Biochemist: How does a nanobody grip a surface that mixes glycines, polar amides and acidic loops with scattered hydrophobic side chains? That is the problem posed by this bacterial SH3 domain from Micromonospora narathiwatensis.

The target sequence is MPNLDDGYDSVLGAGSTGLALRTGPHVSCGLILRIPEGRIVGLQCYQQGDVVNQVPTWSAVNFQGNPGWVSDAYLKRGGSYDYCGDEGW

The starting nanobody is QVKLEESGGGLVQAGGSLRLSCAASGSTIRKFFLGWFRQAPGKEREFVADINPKATVTYYADSVKGRFTIYRDNYKNTVYLQMNSLKPEDTAVYYCNAKRLSRYENYWGQGTQVTVSS

Predicted starting complex, target first:
Amino acid sequence: MPNLDDGYDSVLGAGSTGLALRTGPHVSCGLILRIPEGRIVGLQCYQQGDVVNQVPTWSAVNFQGNPGWVSDAYLKRGGSYDYCGDEGW
Amino acid sequence: QVKLEESGGGLVQAGGSLRLSCAASGSTIRKFFLGWFRQAPGKEREFVADINPKATVTYYADSVKGRFTIYRDNYKNTVYLQMNSLKPEDTAVYYCNAKRLSRYENYWGQGTQVTVSS
Repeated sequence: MPNLDDGYDSVLGAGSTGLALRTGPHVSCGLILRIPEGRIVGLQCYQQGDVVNQVPTWSAVNFQGNPGWVSDAYLKRGGSYDYCGDEGW
Repeated sequence: QVKLEESGGGLVQAGGSLRLSCAASGSTIRKFFLGWFRQAPGKEREFVADINPKATVTYYADSVKGRFTIYRDNYKNTVYLQMNSLKPEDTAVYYCNAKRLSRYENYWGQGTQVTVSS
């Protein structure tokens, strides 16, 4: 089966408002910007955060030089599959 | 814990090329977002380019698209910036950056000067 985590994803289901890019993996974390529907993000890793649309995971991503966190609920491929807790030195 | 050291800067005529290198030590950069920023005298530091850990997504500032290329070599623990068709307005100190969000890590190099003469 193909590896679904090729290090990128795209915004799906965020509508005209776009996908919130936040300072952390919680809806209360500061809003950096909103990523338009269909746009591509570069993935780093995932971890648990606030549940959004029944999805408990968030991905650390980069959009146009802006690193931050997005809910995996609105990533077409489900976000990163590389767990942030497994990041060694 | 990650130490970044830029090299490859210098003086070049307009239309010329340079390749910047940023070697990391202290830890592997395999899982980091890597990037280049620049700062001209009297201006704010500006984004130039970045690349994700798996090297599948790159971003460029509009002012450098089509002329600059970022790439990484995880074996050499190094990120590069190939700069072609250089213009006087590319003159700046160029800084290497490595970020890992889950551990709140953000490292900067000391910078390398690029001067493009007309």

Structural biologist: Polar groups that give up water need new hydrogen-bond partners, while the hydrophobic patches need a close fit. Every structure and outcome here is computed by a prediction model, with nothing measured in a lab. Numbering runs sequentially along each chain, without an antibody scheme. Replacements are always in the nanobody, and the residues they contact are the target's.

Biochemist: The starting nanobody is our working design. What happens with Pro53Met + Leu101Ile + Ser102Thr?

Structural biologist: Pro53 in CDR2 rests against the target's Gln44. In CDR3, Leu101 hydrogen-bonds to Gln44 through its backbone and covers Ala60, Pro67, Gly68 and Trp69, while Ser102 meets Trp69 and Cys84. This candidate is far less likely to bind, by the model, and has no reliable placement. Losing proline's rigidity or crowding CDR3 could be responsible, but the effects cannot be separated.

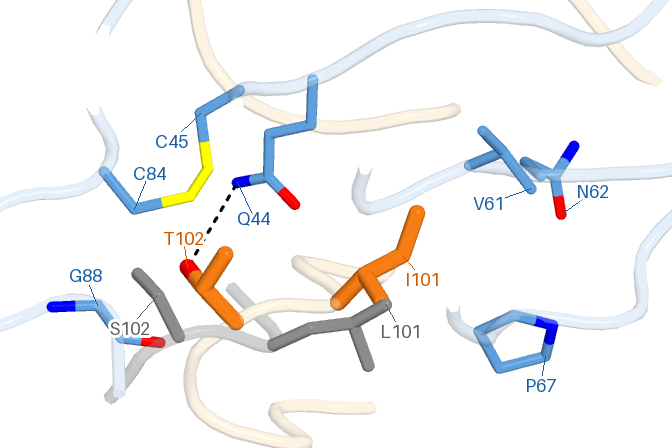
Leu101Ile and Ser102Thr near the target's Gln44, Pro67 and Cys84, with old side chains gray, new ones orange and target residues blue. Only one of the repeated predictions is pictured each time, with dashes for its possible hydrogen bonds; a bond that most other predictions lack is treated as absent in the text.

Biochemist: What about Lys31Arg + Arg100Asp?

Structural biologist: Lys31 in CDR1 makes a backbone hydrogen bond to Gln44, and Arg100 in CDR3 only grazes Gln44 and Trp89. The pair outperforms the start in silico and becomes the working design. Arg31 keeps that bond, adds one to the Cys84 backbone and lies against Trp89, while Asp100 hydrogen-bonds to Gln44. The nanobody's Lys99 loses its bond to Gln44, and its Phe33 leaves Pro67. Arginine's flat guanidinium suits an aromatic face and aspartate suits an amide, so either may contribute.

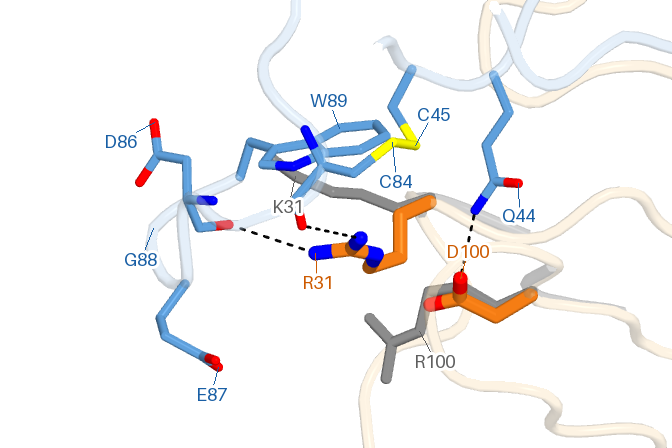
Lys31Arg and Arg100Asp beside the target's Gln44, Cys84 and Trp89.

Biochemist: And Pro53Asn + Tyr59Asn, both in CDR2?

Structural biologist: Pro53 touches Gln44. Tyr59 hydrogen-bonds to the backbones of Ile40 and Asn62 and lies along Asn62, Phe63 and Gln64. Predicted binding is much weaker, so neither is kept. Both asparagines merely brush the target, and the nanobody's Thr56 loses its bond to the Gly7 backbone, suggesting a looser loop.

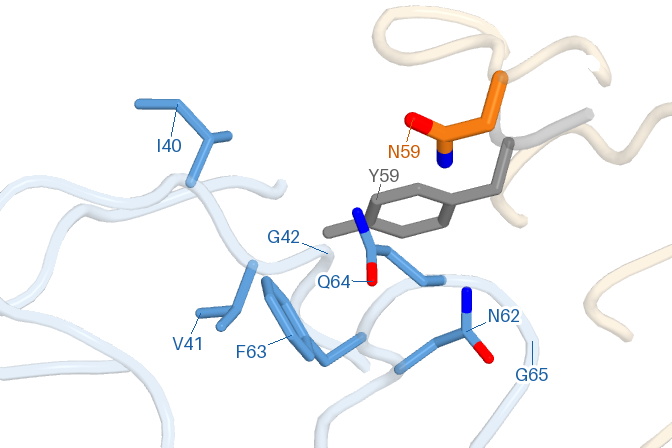
Tyr59Asn near the target's Ile40, Asn62, Phe63 and Gln64.

Biochemist: How does Ala55Ser + Leu101Ile fare?

Structural biologist: Ala55 in CDR2 has no lasting contact, and Leu101 covers the patch around Pro67 and Trp69. The combination is predicted to be helpful, and both enter the working design. Ser55 also makes no stable contact. Ile101 keeps the Gln44 bond and trades Trp69 for Val61 and Asn62. The nanobody's Ser102 gains a backbone bond to Gln44, and its Tyr104 bonds to Trp69 and the Thr23 backbone, though its Phe33, Phe47 and Asn52 shed some packing. Isoleucine's branching may reseat CDR3, which casts suspicion on its partners in the first candidate.

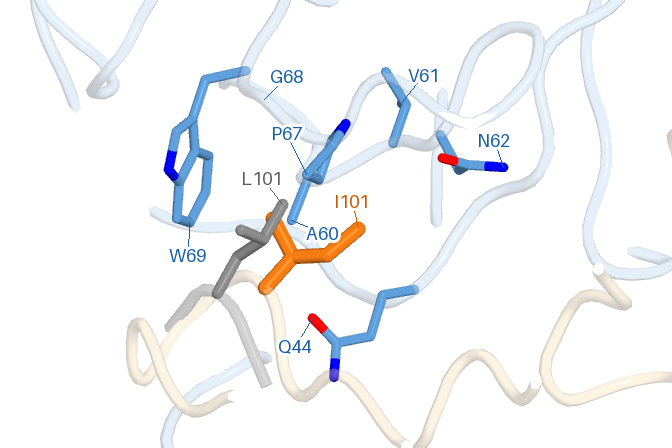
Leu101Ile among the target's Ala60, Val61, Asn62, Pro67 and Trp69.

Biochemist: What comes of Phe33Trp + Ser102Phe?

Structural biologist: Phe33 in CDR1 lies over Gly42, Leu43, Gln44 and Asn62. Ser102 sits by Trp69 and Cys84, with its backbone bonded to Gln44. The candidate underperforms badly in silico and is dropped. The model cannot settle on a complex, perhaps because one or both larger rings push the nanobody away from Gln44.

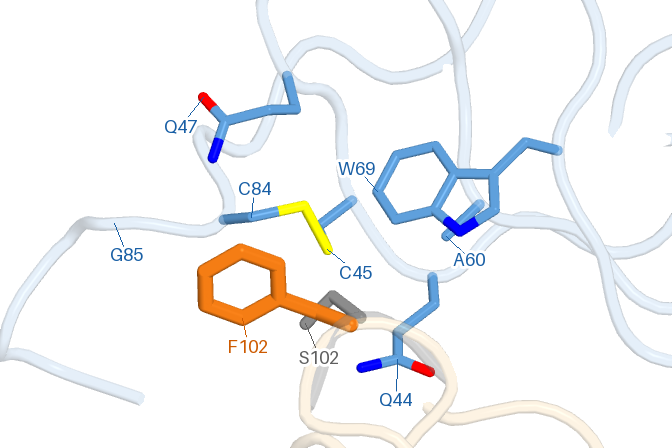
Ser102Phe near the target's Gln44, Trp69 and Cys84.

Biochemist: And Arg31His + Phe33Trp + Pro53Leu?

Structural biologist: Arg31 contacts Gln44 and Trp89, Phe33 covers the strand around Leu43, and Pro53 now only skims Leu43 and Gln44. The model makes binding far less likely and finds no dependable arrangement. Tryptophan at 33 is shared with the previous candidate, which hints at crowding without isolating it.

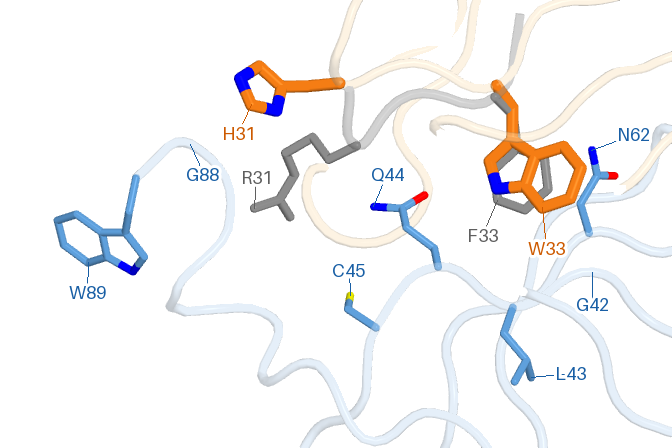
Phe33Trp and Arg31His around the target's Leu43, Gln44 and Trp89.

Biochemist: What does Asp100Ala + Tyr104Thr do in CDR3?

Structural biologist: Asp100 hydrogen-bonds to Gln44, and Tyr104 to Trp69 and the Thr23 backbone. The pair is predicted to be very harmful, leaving the docking uncertain. Alanine's side chain cannot hydrogen-bond and threonine lacks tyrosine's reach, so polar anchors are probably lost. The working design stands.

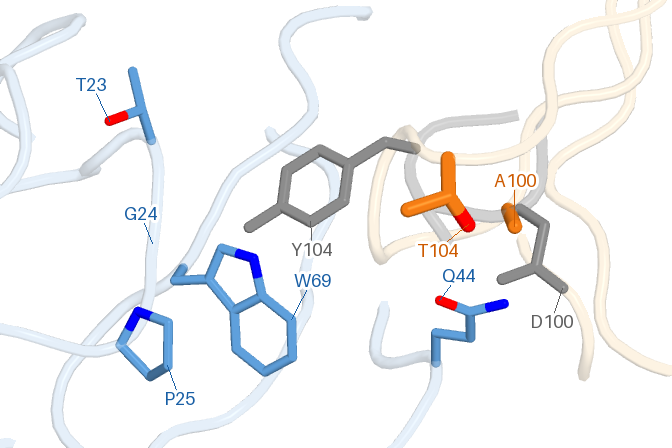
Tyr104Thr and Asp100Ala, overlaid on the earlier design's pose, near the target's Thr23, Gln44 and Trp69.

Biochemist: How about Arg30Ser + Ile101Leu?

Structural biologist: Arg30 in CDR1 leans on Trp89 and bonds to the Gly88 backbone. Ile101 spans Ala60, Val61, Asn62, Pro67 and Gly68. This candidate is predicted to bind much more weakly, and no trustworthy complex emerges. Serine may be too small to cover Trp89, and leucine may undo the CDR3 adjustment, although earlier designs accommodate it.

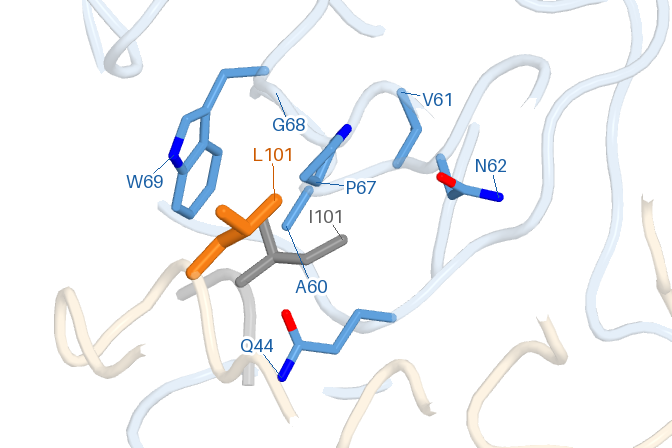
Ile101Leu beside the target's Ala60, Val61, Asn62 and Pro67.

Biochemist: What happens to CDR2 with Lys54Arg + Thr56Asn?

Structural biologist: Lys54 forms salt bridges with Asp5 and Asp82 and bonds to the Asp5 backbone. Thr56 bonds to the Asp6 backbone and touches Asp6 and Tyr8. In silico, the candidate underperforms by a wide margin. Arg54 keeps the Asp82 bridge and reaches Trp89 but abandons Asp5, Asn56 has no persistent partner, and the nanobody's Val57 leaves Gly42. Preserving charge and polarity seems insufficient when the geometry changes.

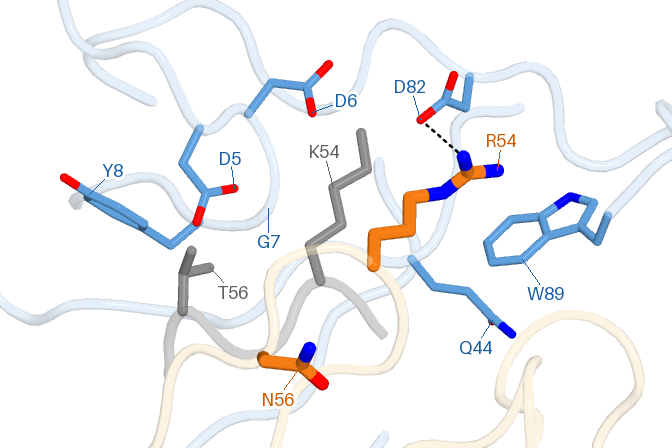
Lys54Arg and Thr56Asn near the target's Asp5, Asp6, Asp82 and Trp89.

Biochemist: And Arg30Phe + Tyr59His?

Structural biologist: Arg30 engages Gly88 and Trp89. Tyr59 now bonds to the backbones of Ile40 and Gln64 and touches Phe63 and Gln64. The prediction is for much weaker binding, so both are discarded. Phe30 hardly reaches Trp89, and His59 retains only contact with Gln64. Both positions lose their hydrogen bonds, and aromatic character alone apparently does not compensate.

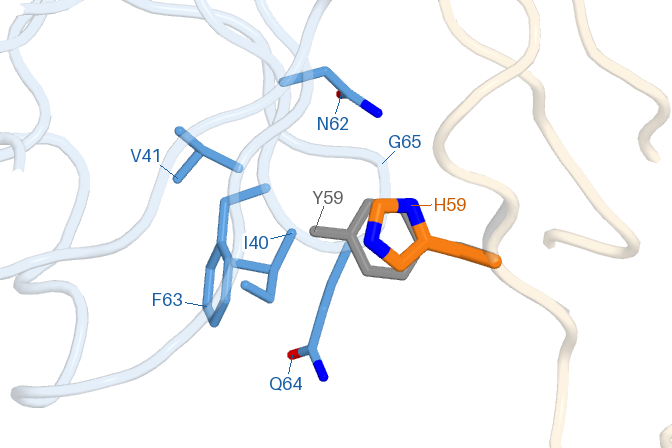
Tyr59His near the target's Ile40, Phe63 and Gln64.

Biochemist: What is the verdict on Thr28Ser + Ser102Leu?

Structural biologist: Thr28 in CDR1 makes glancing contact with Trp89, and Ser102 sits against Gln44, Trp69 and Cys84. The result is predicted to be strongly harmful, with no convincing placement. Threonine, phenylalanine and leucine at 102 all accompany large losses, so I suspect limited room, though none appears alone.

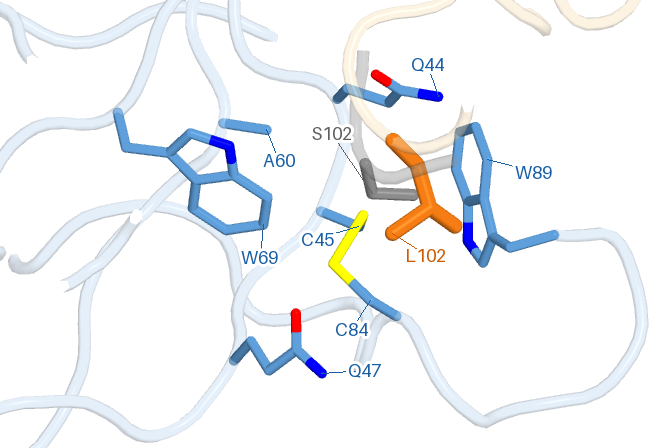
Ser102Leu among the target's Gln44, Trp69 and Cys84.

Biochemist: What about Arg30His + Asn52Ser + Tyr59Asn?

Structural biologist: Arg30 touches Gly88 and Trp89, Asn52 in CDR2 bonds to the Gly7 backbone, and Tyr59 contacts Ile40, Phe63 and Gln64. This candidate is more likely to bind, by the model, and becomes the working design. His30 rests on Trp89 and bonds to its backbone. Ser52 only brushes Gly7 and Gly42, and Asn59 keeps just Gln64. The nanobody's Thr56 regains its Gly7 bond, while its Lys54 loses contact with Asp6.

Biochemist: Yet Tyr59Asn appears in an earlier candidate that underperforms.

Structural biologist: There it accompanies Pro53Asn on a different background, so tyrosine seems dispensable in some settings. Histidine at 30 may help by combining a ring with hydrogen bonding, but the contacts do not fully explain the gain.

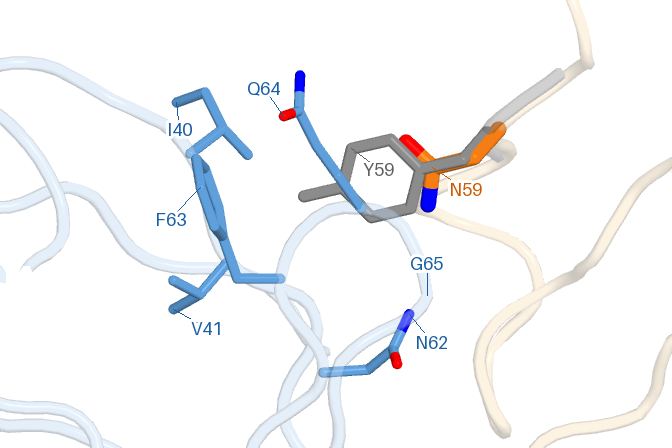
Tyr59Asn beside the target's Ile40, Phe63 and Gln64.

Biochemist: How does Phe33Gln + Ser52Gln + Thr56Gln compare?

Structural biologist: Phe33 covers Gly42 through Gln44 and Asn62, Ser52 skims Gly7 and Gly42, and Thr56 bonds to the Asp6 and Gly7 backbones. The trio underperforms severely in silico, and its position is unresolved. Flexible glutamines may replace neither a flat ring nor short hydroxyl side chains.

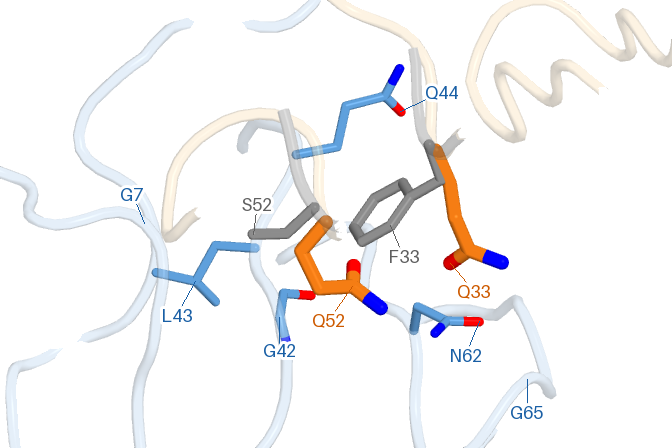
Phe33Gln and Ser52Gln, overlaid on the earlier design's pose, near the target's Gly7, Gly42 and Gln44.

Biochemist: And Phe33Leu + Asp50Thr + Ser52Met?

Structural biologist: Phe33 and CDR2's Asp50 both meet Asn62, the aspartate through a hydrogen bond, and Ser52 lies near Gly7 and Gly42. Binding becomes far less likely, by the model, with no clear docking. Leucine keeps hydrophobicity but loses flatness, threonine may miss Asn62, and methionine may crowd the glycines.

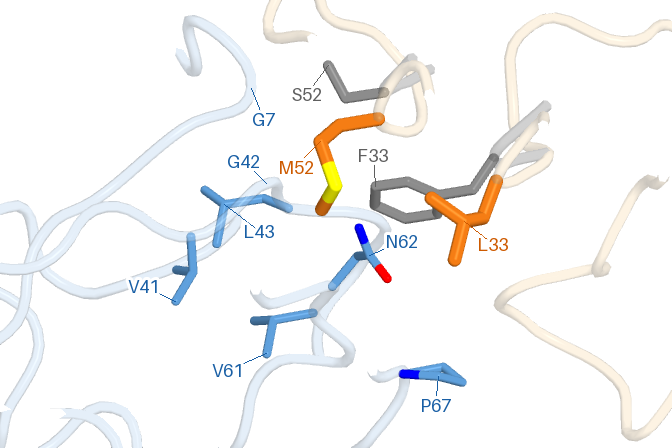
Phe33Leu and Ser52Met, overlaid on the earlier design's pose, near the target's Gly7, Gly42 and Asn62.

Biochemist: What follows from Arg31Tyr + Asp50Arg + Asn59Gln?

Structural biologist: Arg31 contacts Gln44 and Trp89, Asp50 bonds to Asn62, and Asn59 touches Gln64. These replacements are predicted to be very harmful together, and the model cannot place the nanobody reliably. A long cation where a short acid meets Asn62 is a plausible cause, though unproven.

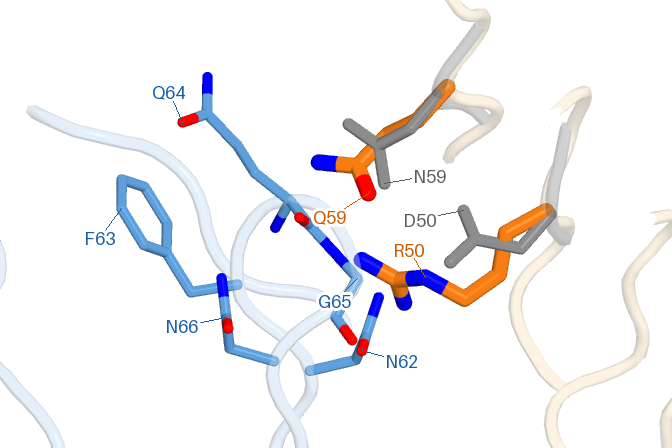
Asn59Gln and Asp50Arg, overlaid on the earlier design's pose, near the target's Asn62 and Gln64.

Biochemist: And Phe33Val + Ser52Ala + Asn59Ile?

Structural biologist: Phe33 lies across Gly42 through Gln44 and Asn62, Ser52 grazes the glycines, and Asn59 meets Gln64. Much weaker binding is predicted, again without a credible complex. Valine probably leaves a gap. Larger, smaller and polar residues at 33 all accompany steep losses, always alongside other replacements.

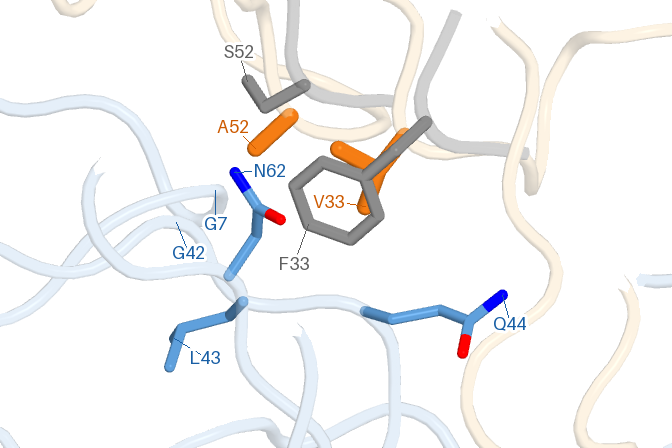
Phe33Val and Ser52Ala near the target's Gly7, Gly42, Gln44 and Asn62.

Biochemist: Which design comes out best overall?

Structural biologist: The one carrying Arg30His + Lys31Arg + Asn52Ser + Ala55Ser + Tyr59Asn + Arg100Asp + Leu101Ile. It far outperforms the start in silico, and the model is confident about its interface.

Its sequence is QVKLEESGGGLVQAGGSLRLSCAASGSTIHRFFLGWFRQAPGKEREFVADISPKSTVTNYADSVKGRFTIYRDNYKNTVYLQMNSLKPEDTAVYYCNAKDISRYENYWGQGTQVTVSS

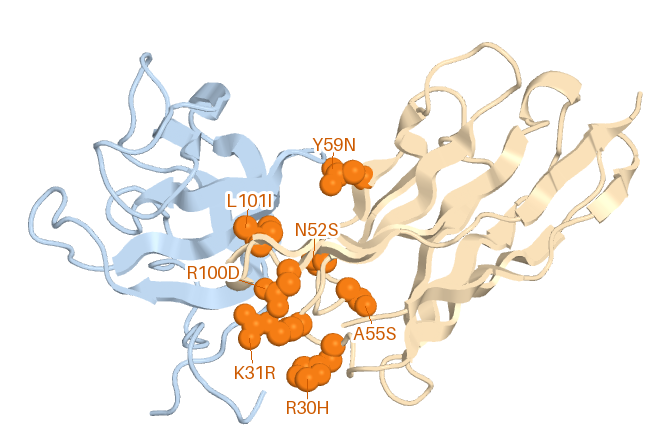
The final complex, with the target pale blue, the nanobody pale orange and side chains that differ from the start shown as orange spheres.

Biochemist: So what does this target want from a binder?

Structural biologist: The predictions favor surrounding the target's Gln44 with hydrogen bonds, from the nanobody's Asp100 and its backbone at 31, 101 and 102. They favor a flat phenylalanine at 33 over the Gly42 to Gln44 strand, a branched isoleucine at 101 by Pro67, and a small serine at 102.

Around that core, they favor planar, hydrogen-bonding side chains at 30 and 31 against Trp89, a short acid at 50 for Asn62, and tyrosine at 104 to reach Thr23 and Trp69. Lys54 and Thr56 suit the target's acidic N-terminal loop, while position 59 can accept a small amide beside Gln64.

The predictions argue against enlarging 102, replacing the nanobody's Phe33 or Pro53, and stripping out its polar anchors. Since every candidate combines replacements, these preferences are inferences, firmest where several candidates agree.